# Substitutions in a minibinder against glycerate kinase

The target is glycerate kinase.

Target sequence: MFDDVMKKIADFLENTPKDIYEFSIWLEDTLVDDYDAMAAEQPRATYLLGQEVPDICASAEPGMKAEEVAEFKRQLKVEYDKALLFVV

Starting binder sequence: MSEEEFERLLRKQRELLEEAKRIQEERGSLEALNNVERRYYEFAAIGELDPKVLLELHRAIRRARHQ

Predicted complex (target, then binder):
């Protein structure tokens, strides 16, 4: 579960769709619904994702401008990289 | 922190989650939603006593804003 979620975040960062709103909904839903399974695999990395990523997701709205998409990705990349430092 | 203090704070977090869900379901006022969101950030600043409850609360607030 944790590895699959991280792979989907990485794929999103490399190949960003035109509209990121659906990804933001999927990501926040995943952190809520799959938290226990992710934390069982990677307790600290999962905890760190849960701290800032929901707010990043909440910044996404349908039809965002390119500069807003770029800022979303920058923030998500920071949290993705931070979480990877604590993978066990 | 003591076990009693932890349980009290966790109970307050869960009560706030139920309030957010009620606002979503009953299409509560923007003022009520803003109040819930402010209190959510106050709990987040204290240091995340139960990350799963805080995640559920955040999602409920977001859903209520997008009804």
């Amino acid at each position: 579960m944790f590895d699959d979620v991280m792979k989907k975040i990485a794929d999103f960062l490399e190949n960003t769709p035109k509209d990121i709103y659906e990804f933001s909904i999927w990501l926040e839903d995943t952190l809520v619904d799959d938290y226990d399974a992710m934390a069982a695999e990677q307790p600290r990395a999962t905890y760190l994702l849960g701290q800032e990523v929901p707010d990043i997701c909440a910044s996404a709205e349908p039809g965002m401008k390119a500069e807003e998409v770029a800022e979303f990705k920058r923030q998500l990349k920071v949290e993705y990289d931070k979480a990877l430092l604590f993978v066990v | 922190m003591s076990e009693e203090e932890f349980e009290r704070l966790l109970r307050k977090q869960r009560e706030l989650l139920e309030e957010a869900k009620r606002i979503q379901e009953e299409r509560g006022s923007l003022e009520a939603l803003n109040n819930v969101e402010r209190r959510y950030y106050e709990f987040a600043a204290i240091g995340e006593l139960d990350p799963k409850v805080l995640l559920e609360l955040h999602r409920a607030i977001r859903r209520a804003r997008h009804q």

All structures and binding changes described here are computational predictions, not laboratory observations.

1. What happens when the starting binder takes Arg59Asn in helix 3? It ranks far worse, and the starting design remains the running best. Binder Arg59 lies against the target's Glu28, Asp29 and Val32 and forms salt bridges with its Asp29 and Asp33. Asparagine is shorter and neutral, so it probably cannot span this acidic patch. The variant has no reliable modelled placement from which to read new contacts.

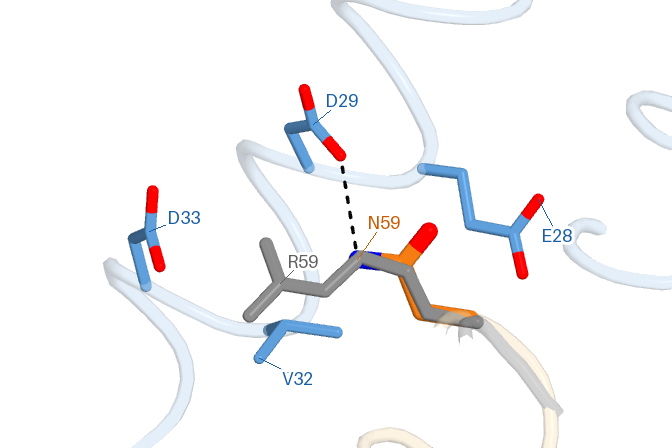
Arg59Asn, with the old side chain in gray, the new one in orange, and target Glu28, Asp29, Val32 and Asp33 in blue. These views use one predicted model apiece and draw its polar contacts as dashes; some don't hold up in repeat predictions, and the text doesn't count them.

2. How does the binder fare with Glu48Gly, in the loop before helix 3? Predicted binding is improved, and this design becomes the running best. Binder Glu48 rests against target Tyr47, whereas glycine makes no lasting contact with the target, so the contacts do not explain the gain. Glycine may let the loop turn more easily, or it may help to remove a negative charge near an acidic target.

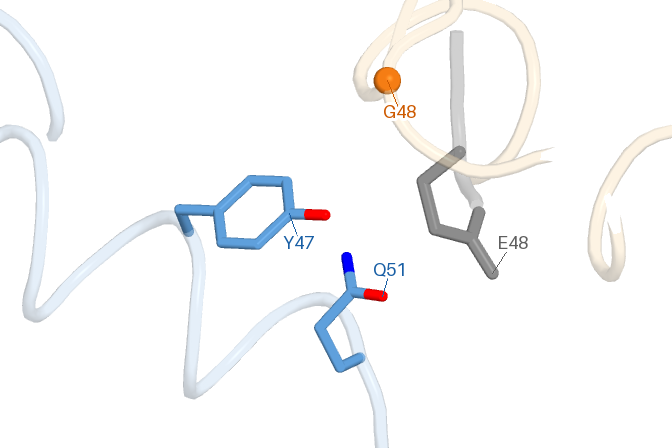
Glu48Gly in the binder, with target Tyr47 and Gln51.

3. What does Arg59His do in the binder's third helix? The modelled interaction gets much weaker, and the substitution is dropped. The model cannot settle on how this variant sits on the target. Histidine is shorter than arginine and mostly uncharged at neutral pH, which likely leaves it unable to replace the salt bridges to target Asp29 and Asp33.

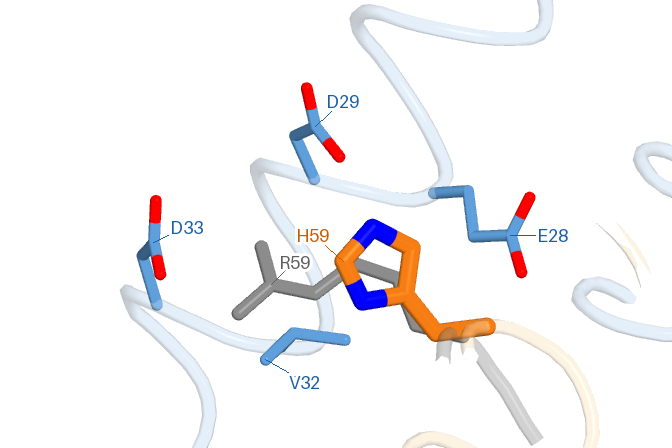
Arg59His beside target Glu28, Asp29, Val32 and Asp33.

4. One turn along the same helix, what is the effect of Arg62Tyr? The design ranks far worse than the running best. Binder Arg62 forms a salt bridge with target Glu28, hydrogen-bonds to target Ser24 and the backbone of Cys57, and fits against Cys57 and Ala58. Tyrosine's contacts are uncertain, but a rigid, neutral ring with one hydroxyl seems ill suited to a site that offers a negative charge and several hydrogen-bond acceptors.

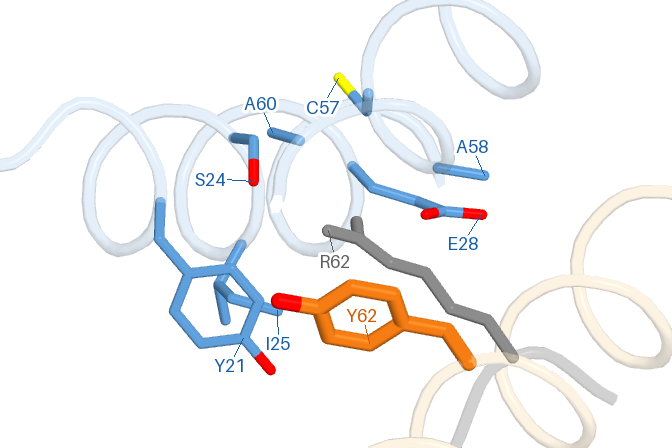
Arg62Tyr laid onto the earlier design's pose, with target residues including Ser24, Glu28, Cys57 and Ala58.

5. What follows when Gly48Leu in the binder's loop is paired with Arg59Lys in helix 3? Predicted binding is greatly reduced, and neither is kept. The complex is too uncertain to assign contacts. Lysine retains the charge but lacks the broad guanidinium group with which arginine engages target Asp29 and Asp33. Leucine, replacing a glycine with no persistent target contact, may restrict the loop. This step cannot separate the two effects.

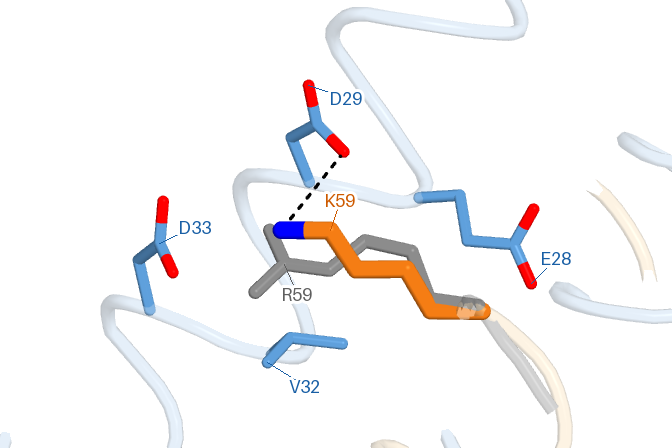
Arg59Lys, one of the paired substitutions, with target Glu28, Asp29, Val32 and Asp33.

6. How does the binder respond to Arg59Ala? It ranks far worse, so arginine stays. Alanine suits a helix, but its methyl group can form no salt bridges and offers little surface to target Glu28, Asp29 and Val32. Although no dependable bound arrangement emerges, the result suggests that the arginine side chain matters here beyond simply supporting the helix.

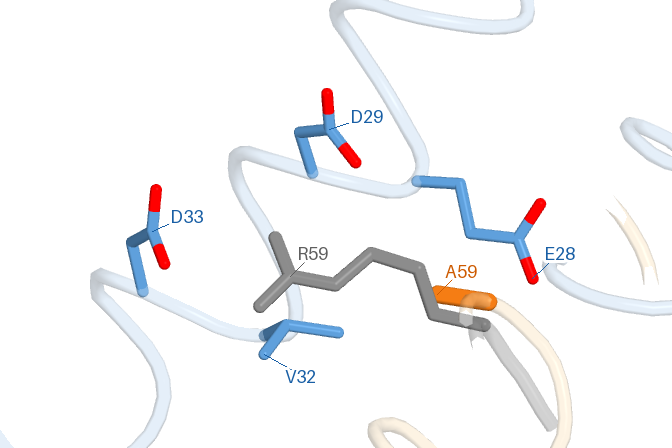
Arg59Ala facing target Glu28, Asp29, Val32 and Asp33.

7. What comes of exchanging one ring for another with His58Phe in binder helix 3? The modelled interaction becomes far weaker, and the running best stands. Binder His58 hydrogen-bonds to target Glu28 and Asp55 while leaning on Pro54 and Asp55. The variant cannot be placed with confidence. Phenylalanine lacks the ring nitrogens needed for those bonds, so it plausibly leaves the target's carboxylates facing a nonpolar surface.

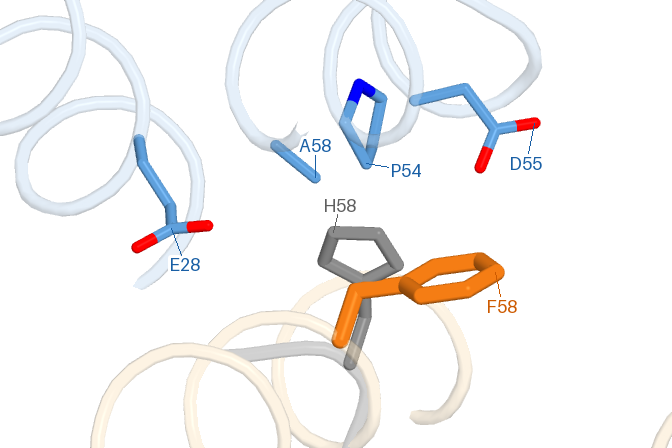
His58Phe among target Glu28, Pro54, Asp55 and Ala58.

8. What if Arg62Glu reverses the charge at binder position 62? This variant ranks far worse and is set aside. Its position on the target is unresolved, but glutamate would bring a negative charge toward target Glu28, arginine's salt-bridge partner. It also cannot donate a hydrogen bond to the backbone of target Cys57. Repulsion and lost bonding may both contribute.

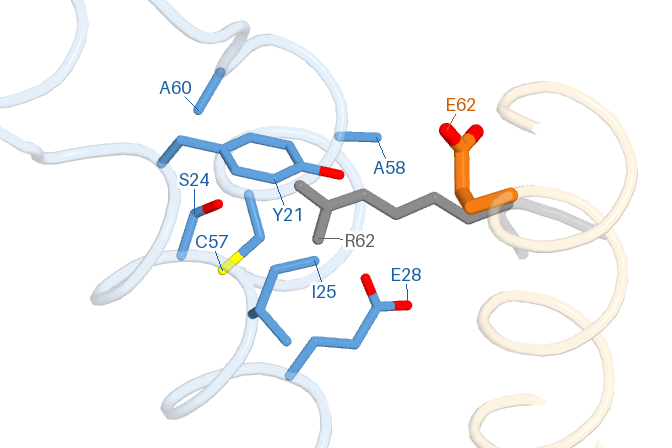
Arg62Glu overlaid on the earlier design's pose, near target Ser24, Glu28, Cys57 and Ala58.

9. How does a hydrocarbon side chain, Arg62Ile, do at that same binder position? Predicted binding is sharply reduced, and Arg62 is retained. Again the model gives no trustworthy placement. Isoleucine has no polar group to offer target Ser24, Glu28 or the Cys57 backbone. With aromatic, acidic and aliphatic replacements all faring badly, the likeliest common cause is the loss of arginine's charge and hydrogen-bond network.

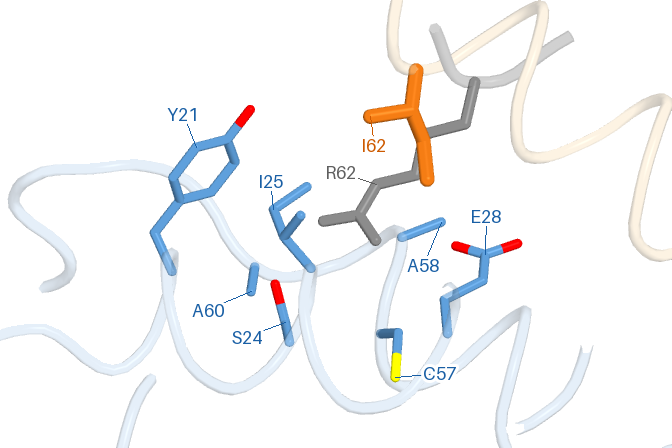
Arg62Ile superimposed on the earlier design's pose, with target Ser24, Glu28, Cys57 and Ala58 among the residues drawn.

10. What do Leu55Met and Glu56Gln do together in binder helix 3? The design ranks worse, and both are discarded. Methionine touches the same target residues as leucine: Leu31, Tyr35, Gly50 and Pro54. Binder Glu56 sits against target Val32, which glutamine only grazes, and binder Arg62 loses its packing against target Cys57. The fit appears looser, though either substitution could be responsible.

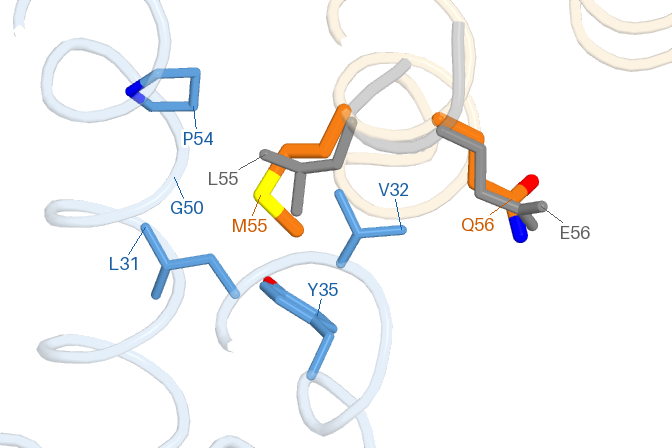
Leu55Met and Glu56Gln with target Leu31, Val32, Tyr35, Gly50 and Pro54.

11. Where do His58Arg and His66Arg, both in helix 3, leave the binder? Predicted binding is about unchanged, so the running best keeps its histidines. Arg58 trades hydrogen bonds to target Glu28 and Asp55 for a salt bridge with Asp55 and added contact with Ala58. Arg66 hydrogen-bonds to target Tyr21, which histidine only brushes. Binder Tyr40 gains a hydrogen bond to target Asp55, and binder Arg62 one to the target's Ala60 backbone, but binder Arg59 and Arg62 each lose some packing. The gains and losses may cancel.

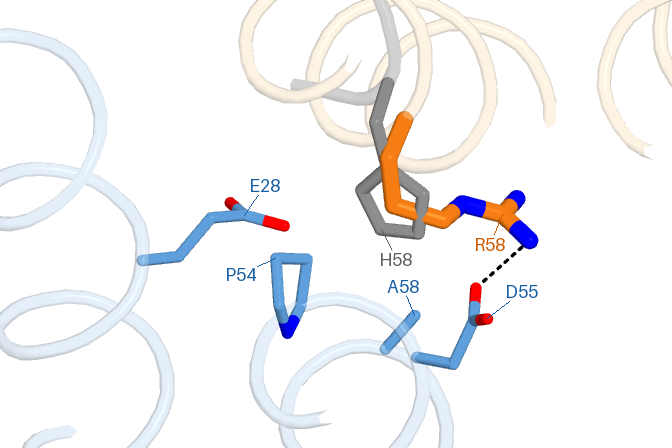
His58Arg next to target Glu28, Pro54, Asp55 and Ala58.

12. What is the result of Leu55Asp in binder helix 3? The modelled interaction gets much weaker, and leucine stays. Leu55 occupies a largely nonpolar patch formed by target Leu31, Tyr35, Gly50 and Pro54. The aspartate variant has no clear docking position. Burying a short, charged side chain there would probably cost it its surrounding water while giving up leucine's hydrophobic contact.

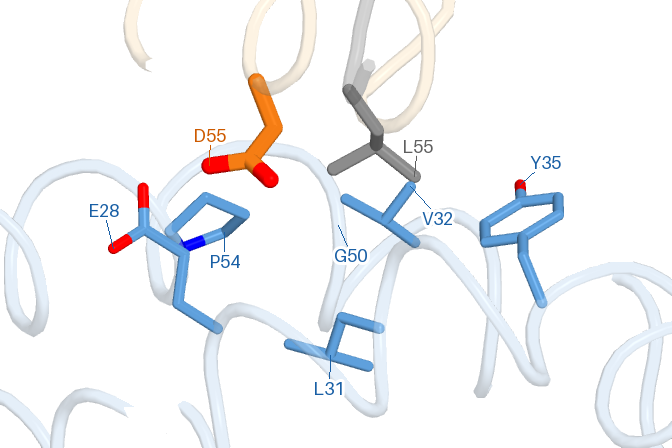
Leu55Asp with target Glu28, Leu31, Val32, Tyr35, Gly50 and Pro54.

13. How do Gln13Met and Ile23Leu in the binder's first helix affect the design? It ranks far better and becomes the running best, carrying both forward. Neither position holds a steady contact with the target before or after. The interface gains packing between binder His66 and target Tyr21, which hardly explains so large a change. Methionine and leucine both favor helices and might improve the binder's own fold, but neither can be credited alone.

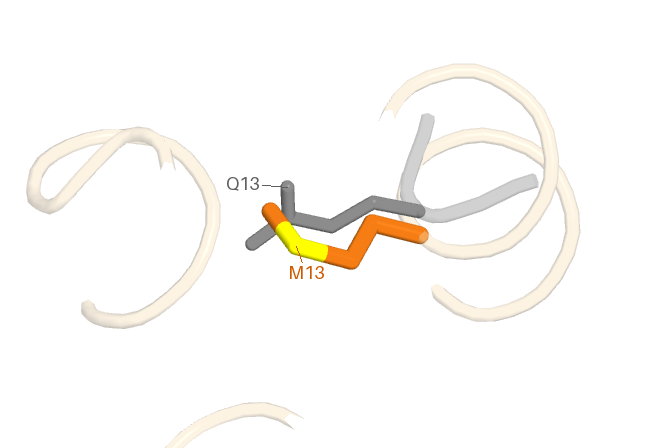
Gln13Met in the binder, with no target residue near enough to draw.

14. Also in binder helix 1, what does Leu9Gln do? It leaves predicted binding essentially unchanged and is not adopted. Neither leucine nor glutamine engages the target in a sustained way. That a polar side chain can replace a nonpolar one suggests this position matters little to the interface or to the fold supporting it.

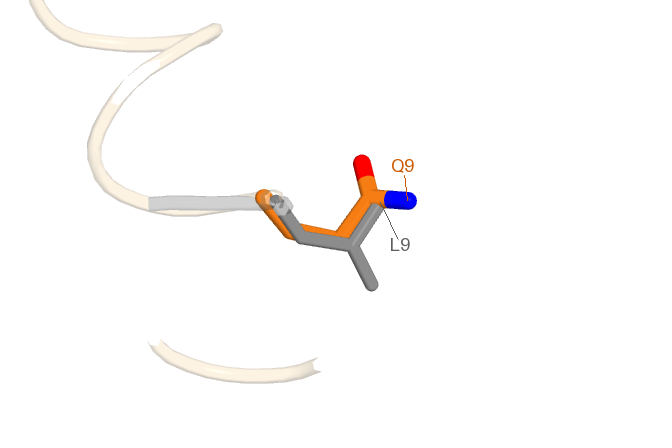
Leu9Gln in the binder, with no target residue within drawing distance.

15. What happens with Pro51Trp, at the start of binder helix 3? The variant ranks far worse, and proline is kept. Pro51 nestles against target Tyr35 and Tyr47. Tryptophan keeps those partners and also reaches target Gly50 and Gln51. However, binder Leu55 loses target Leu31, and binder Arg59 loses its packing and backbone hydrogen bond with target Glu28. The bulky ring may wedge the helix away from contacts worth more than those it adds.

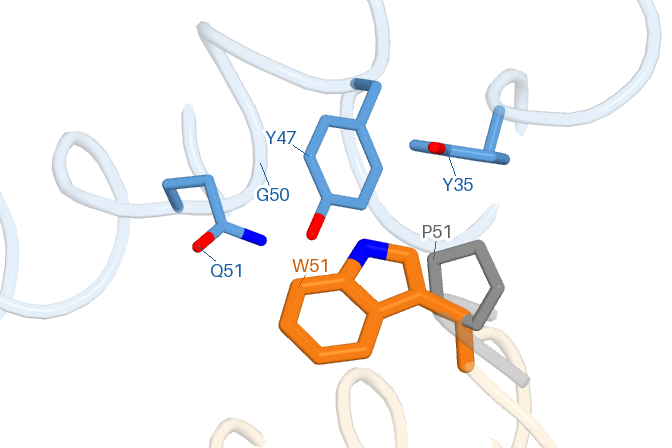
Pro51Trp against target Tyr35, Tyr47, Gly50 and Gln51.

16. What is the combined effect of Leu23Ile, a reversion in binder helix 1, and Tyr41Glu in helix 2? The design ranks about the same, so the running best keeps Leu23 and Tyr41. Position 23 has no steady target contact either way. Glutamate gives up tyrosine's hydrogen bond and packing with target Asp55, and binder Leu55 loses touch with target Leu31. Both Leu23 and Tyr41 may be dispensable, although opposing effects could be hidden in the pair.

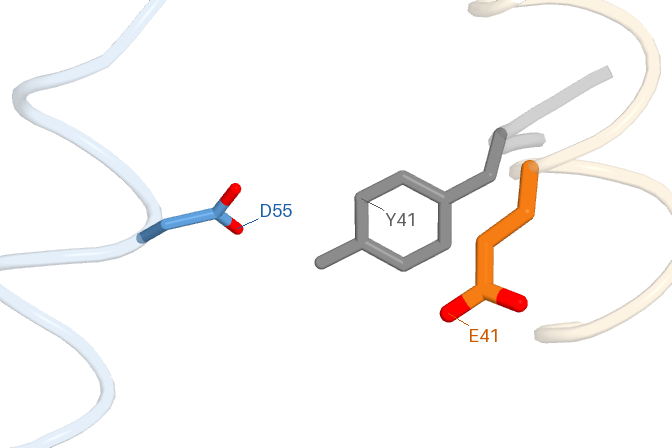
Tyr41Glu shown with target Asp55.

17. Does moving a side-chain branch with Leu57Ile in binder helix 3 change anything? The modelled interaction gets stronger, making this the running best. Neither residue keeps up a contact with the target, but binder Lys52 now rests against target Tyr35. The effect is presumably indirect: isoleucine may alter packing within the binder and so adjust how helix 3 meets the target.

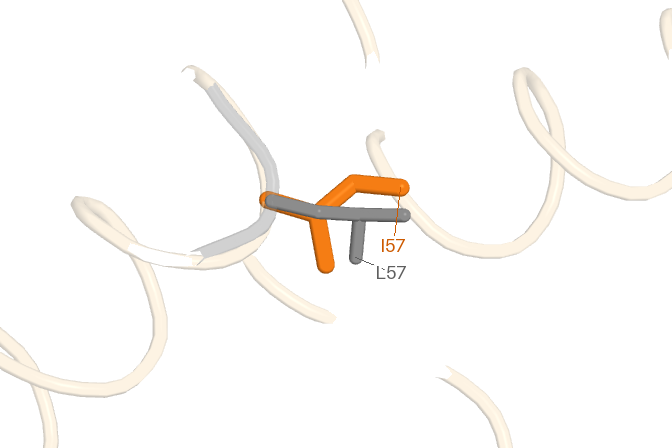
Leu57Ile in the binder, with no target residue close enough to appear.

18. How does the binder's Leu55Met fare on its own? Predicted binding is reduced, and the substitution is not kept. Both side chains contact target Leu31, Tyr35, Gly50 and Pro54, so their partners do not account for the difference. Branched leucine may match the patch more closely, while methionine has more flexibility to lose on binding. This substitution may therefore have contributed to the decline in step 10.

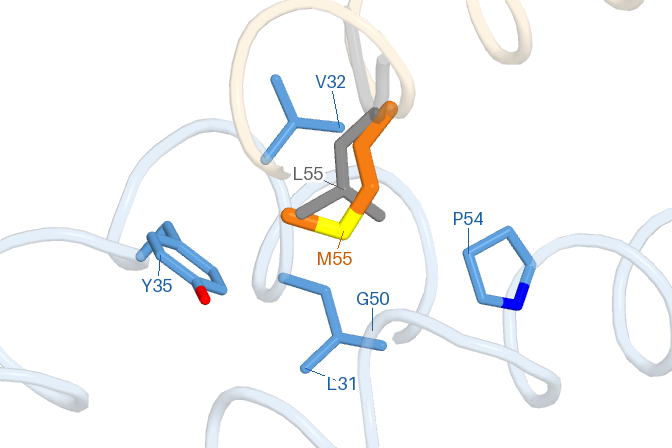
Leu55Met amid target Leu31, Val32, Tyr35, Gly50 and Pro54.

19. What results from combining Tyr41Lys in binder helix 2 with Arg62Ile in helix 3? The pair ranks far worse, leaving the running best as it is. Lys41 loses tyrosine's contacts with target Asp55. Ile62 touches only target Ala58, without arginine's bonds to Ser24, Glu28 and Cys57. Binder Lys52 also loses packing with target Asp36, and binder Arg59 loses its backbone hydrogen bond to target Glu28 and its packing with Asp29. Step 9 suggests that Arg62Ile could suffice for the drop, while the share of Tyr41Lys is unknown.

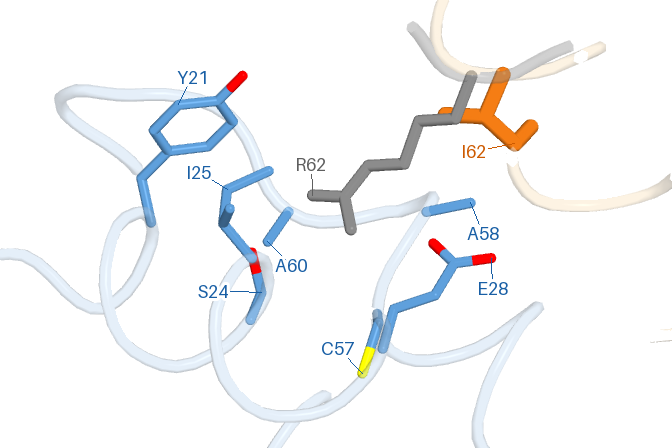
Arg62Ile with nearby target residues including Ser24, Glu28, Cys57 and Ala58.

The best design overall comes from step 17. It carries Gln13Met, Ile23Leu, Glu48Gly and Leu57Ile, ranks far better than the start, and has a confidently predicted interface.

Final binder sequence: MSEEEFERLLRKMRELLEEAKRLQEERGSLEALNNVERRYYEFAAIGGLDPKVLLEIHRAIRRARHQ

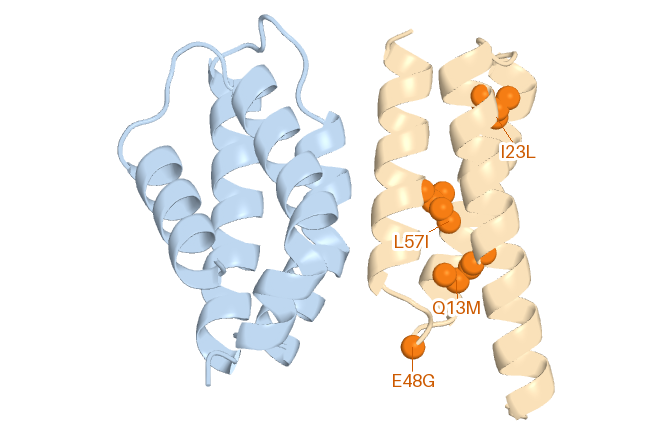
The whole final complex, with the target in pale blue, the binder in pale orange and the side chains that differ from the start as orange spheres.

The predictions favor a binder whose third helix presents positive charges and hydrogen-bond donors to the target's acidic surface. They favor arginine at binder position 59, bridging target Asp29 and Asp33, and at position 62, linking target Ser24, Glu28 and the Cys57 backbone. Binder position 58 appears to need a polar partner for target Asp55: histidine serves, and arginine is tolerated when paired with His66Arg. Binder Lys52 and Arg63 add salt bridges to target Asp36 and Asp29, though neither is varied here. Binder Tyr41 and His66 meet target Asp55 and Tyr21 and seem more open to change.

For the nonpolar contacts, the predictions prefer binder Leu55 in the patch around target Leu31 and Tyr35, and compact Pro51 against target Tyr35 and Tyr47. They disfavor methionine or aspartate at 55, tryptophan at 51, phenylalanine at 58, and every tested design that replaces Arg59 or Arg62. None of the retained substitutions makes a steady target contact, so the predictions favor preserving the binding face while refining the loop and helices that support it.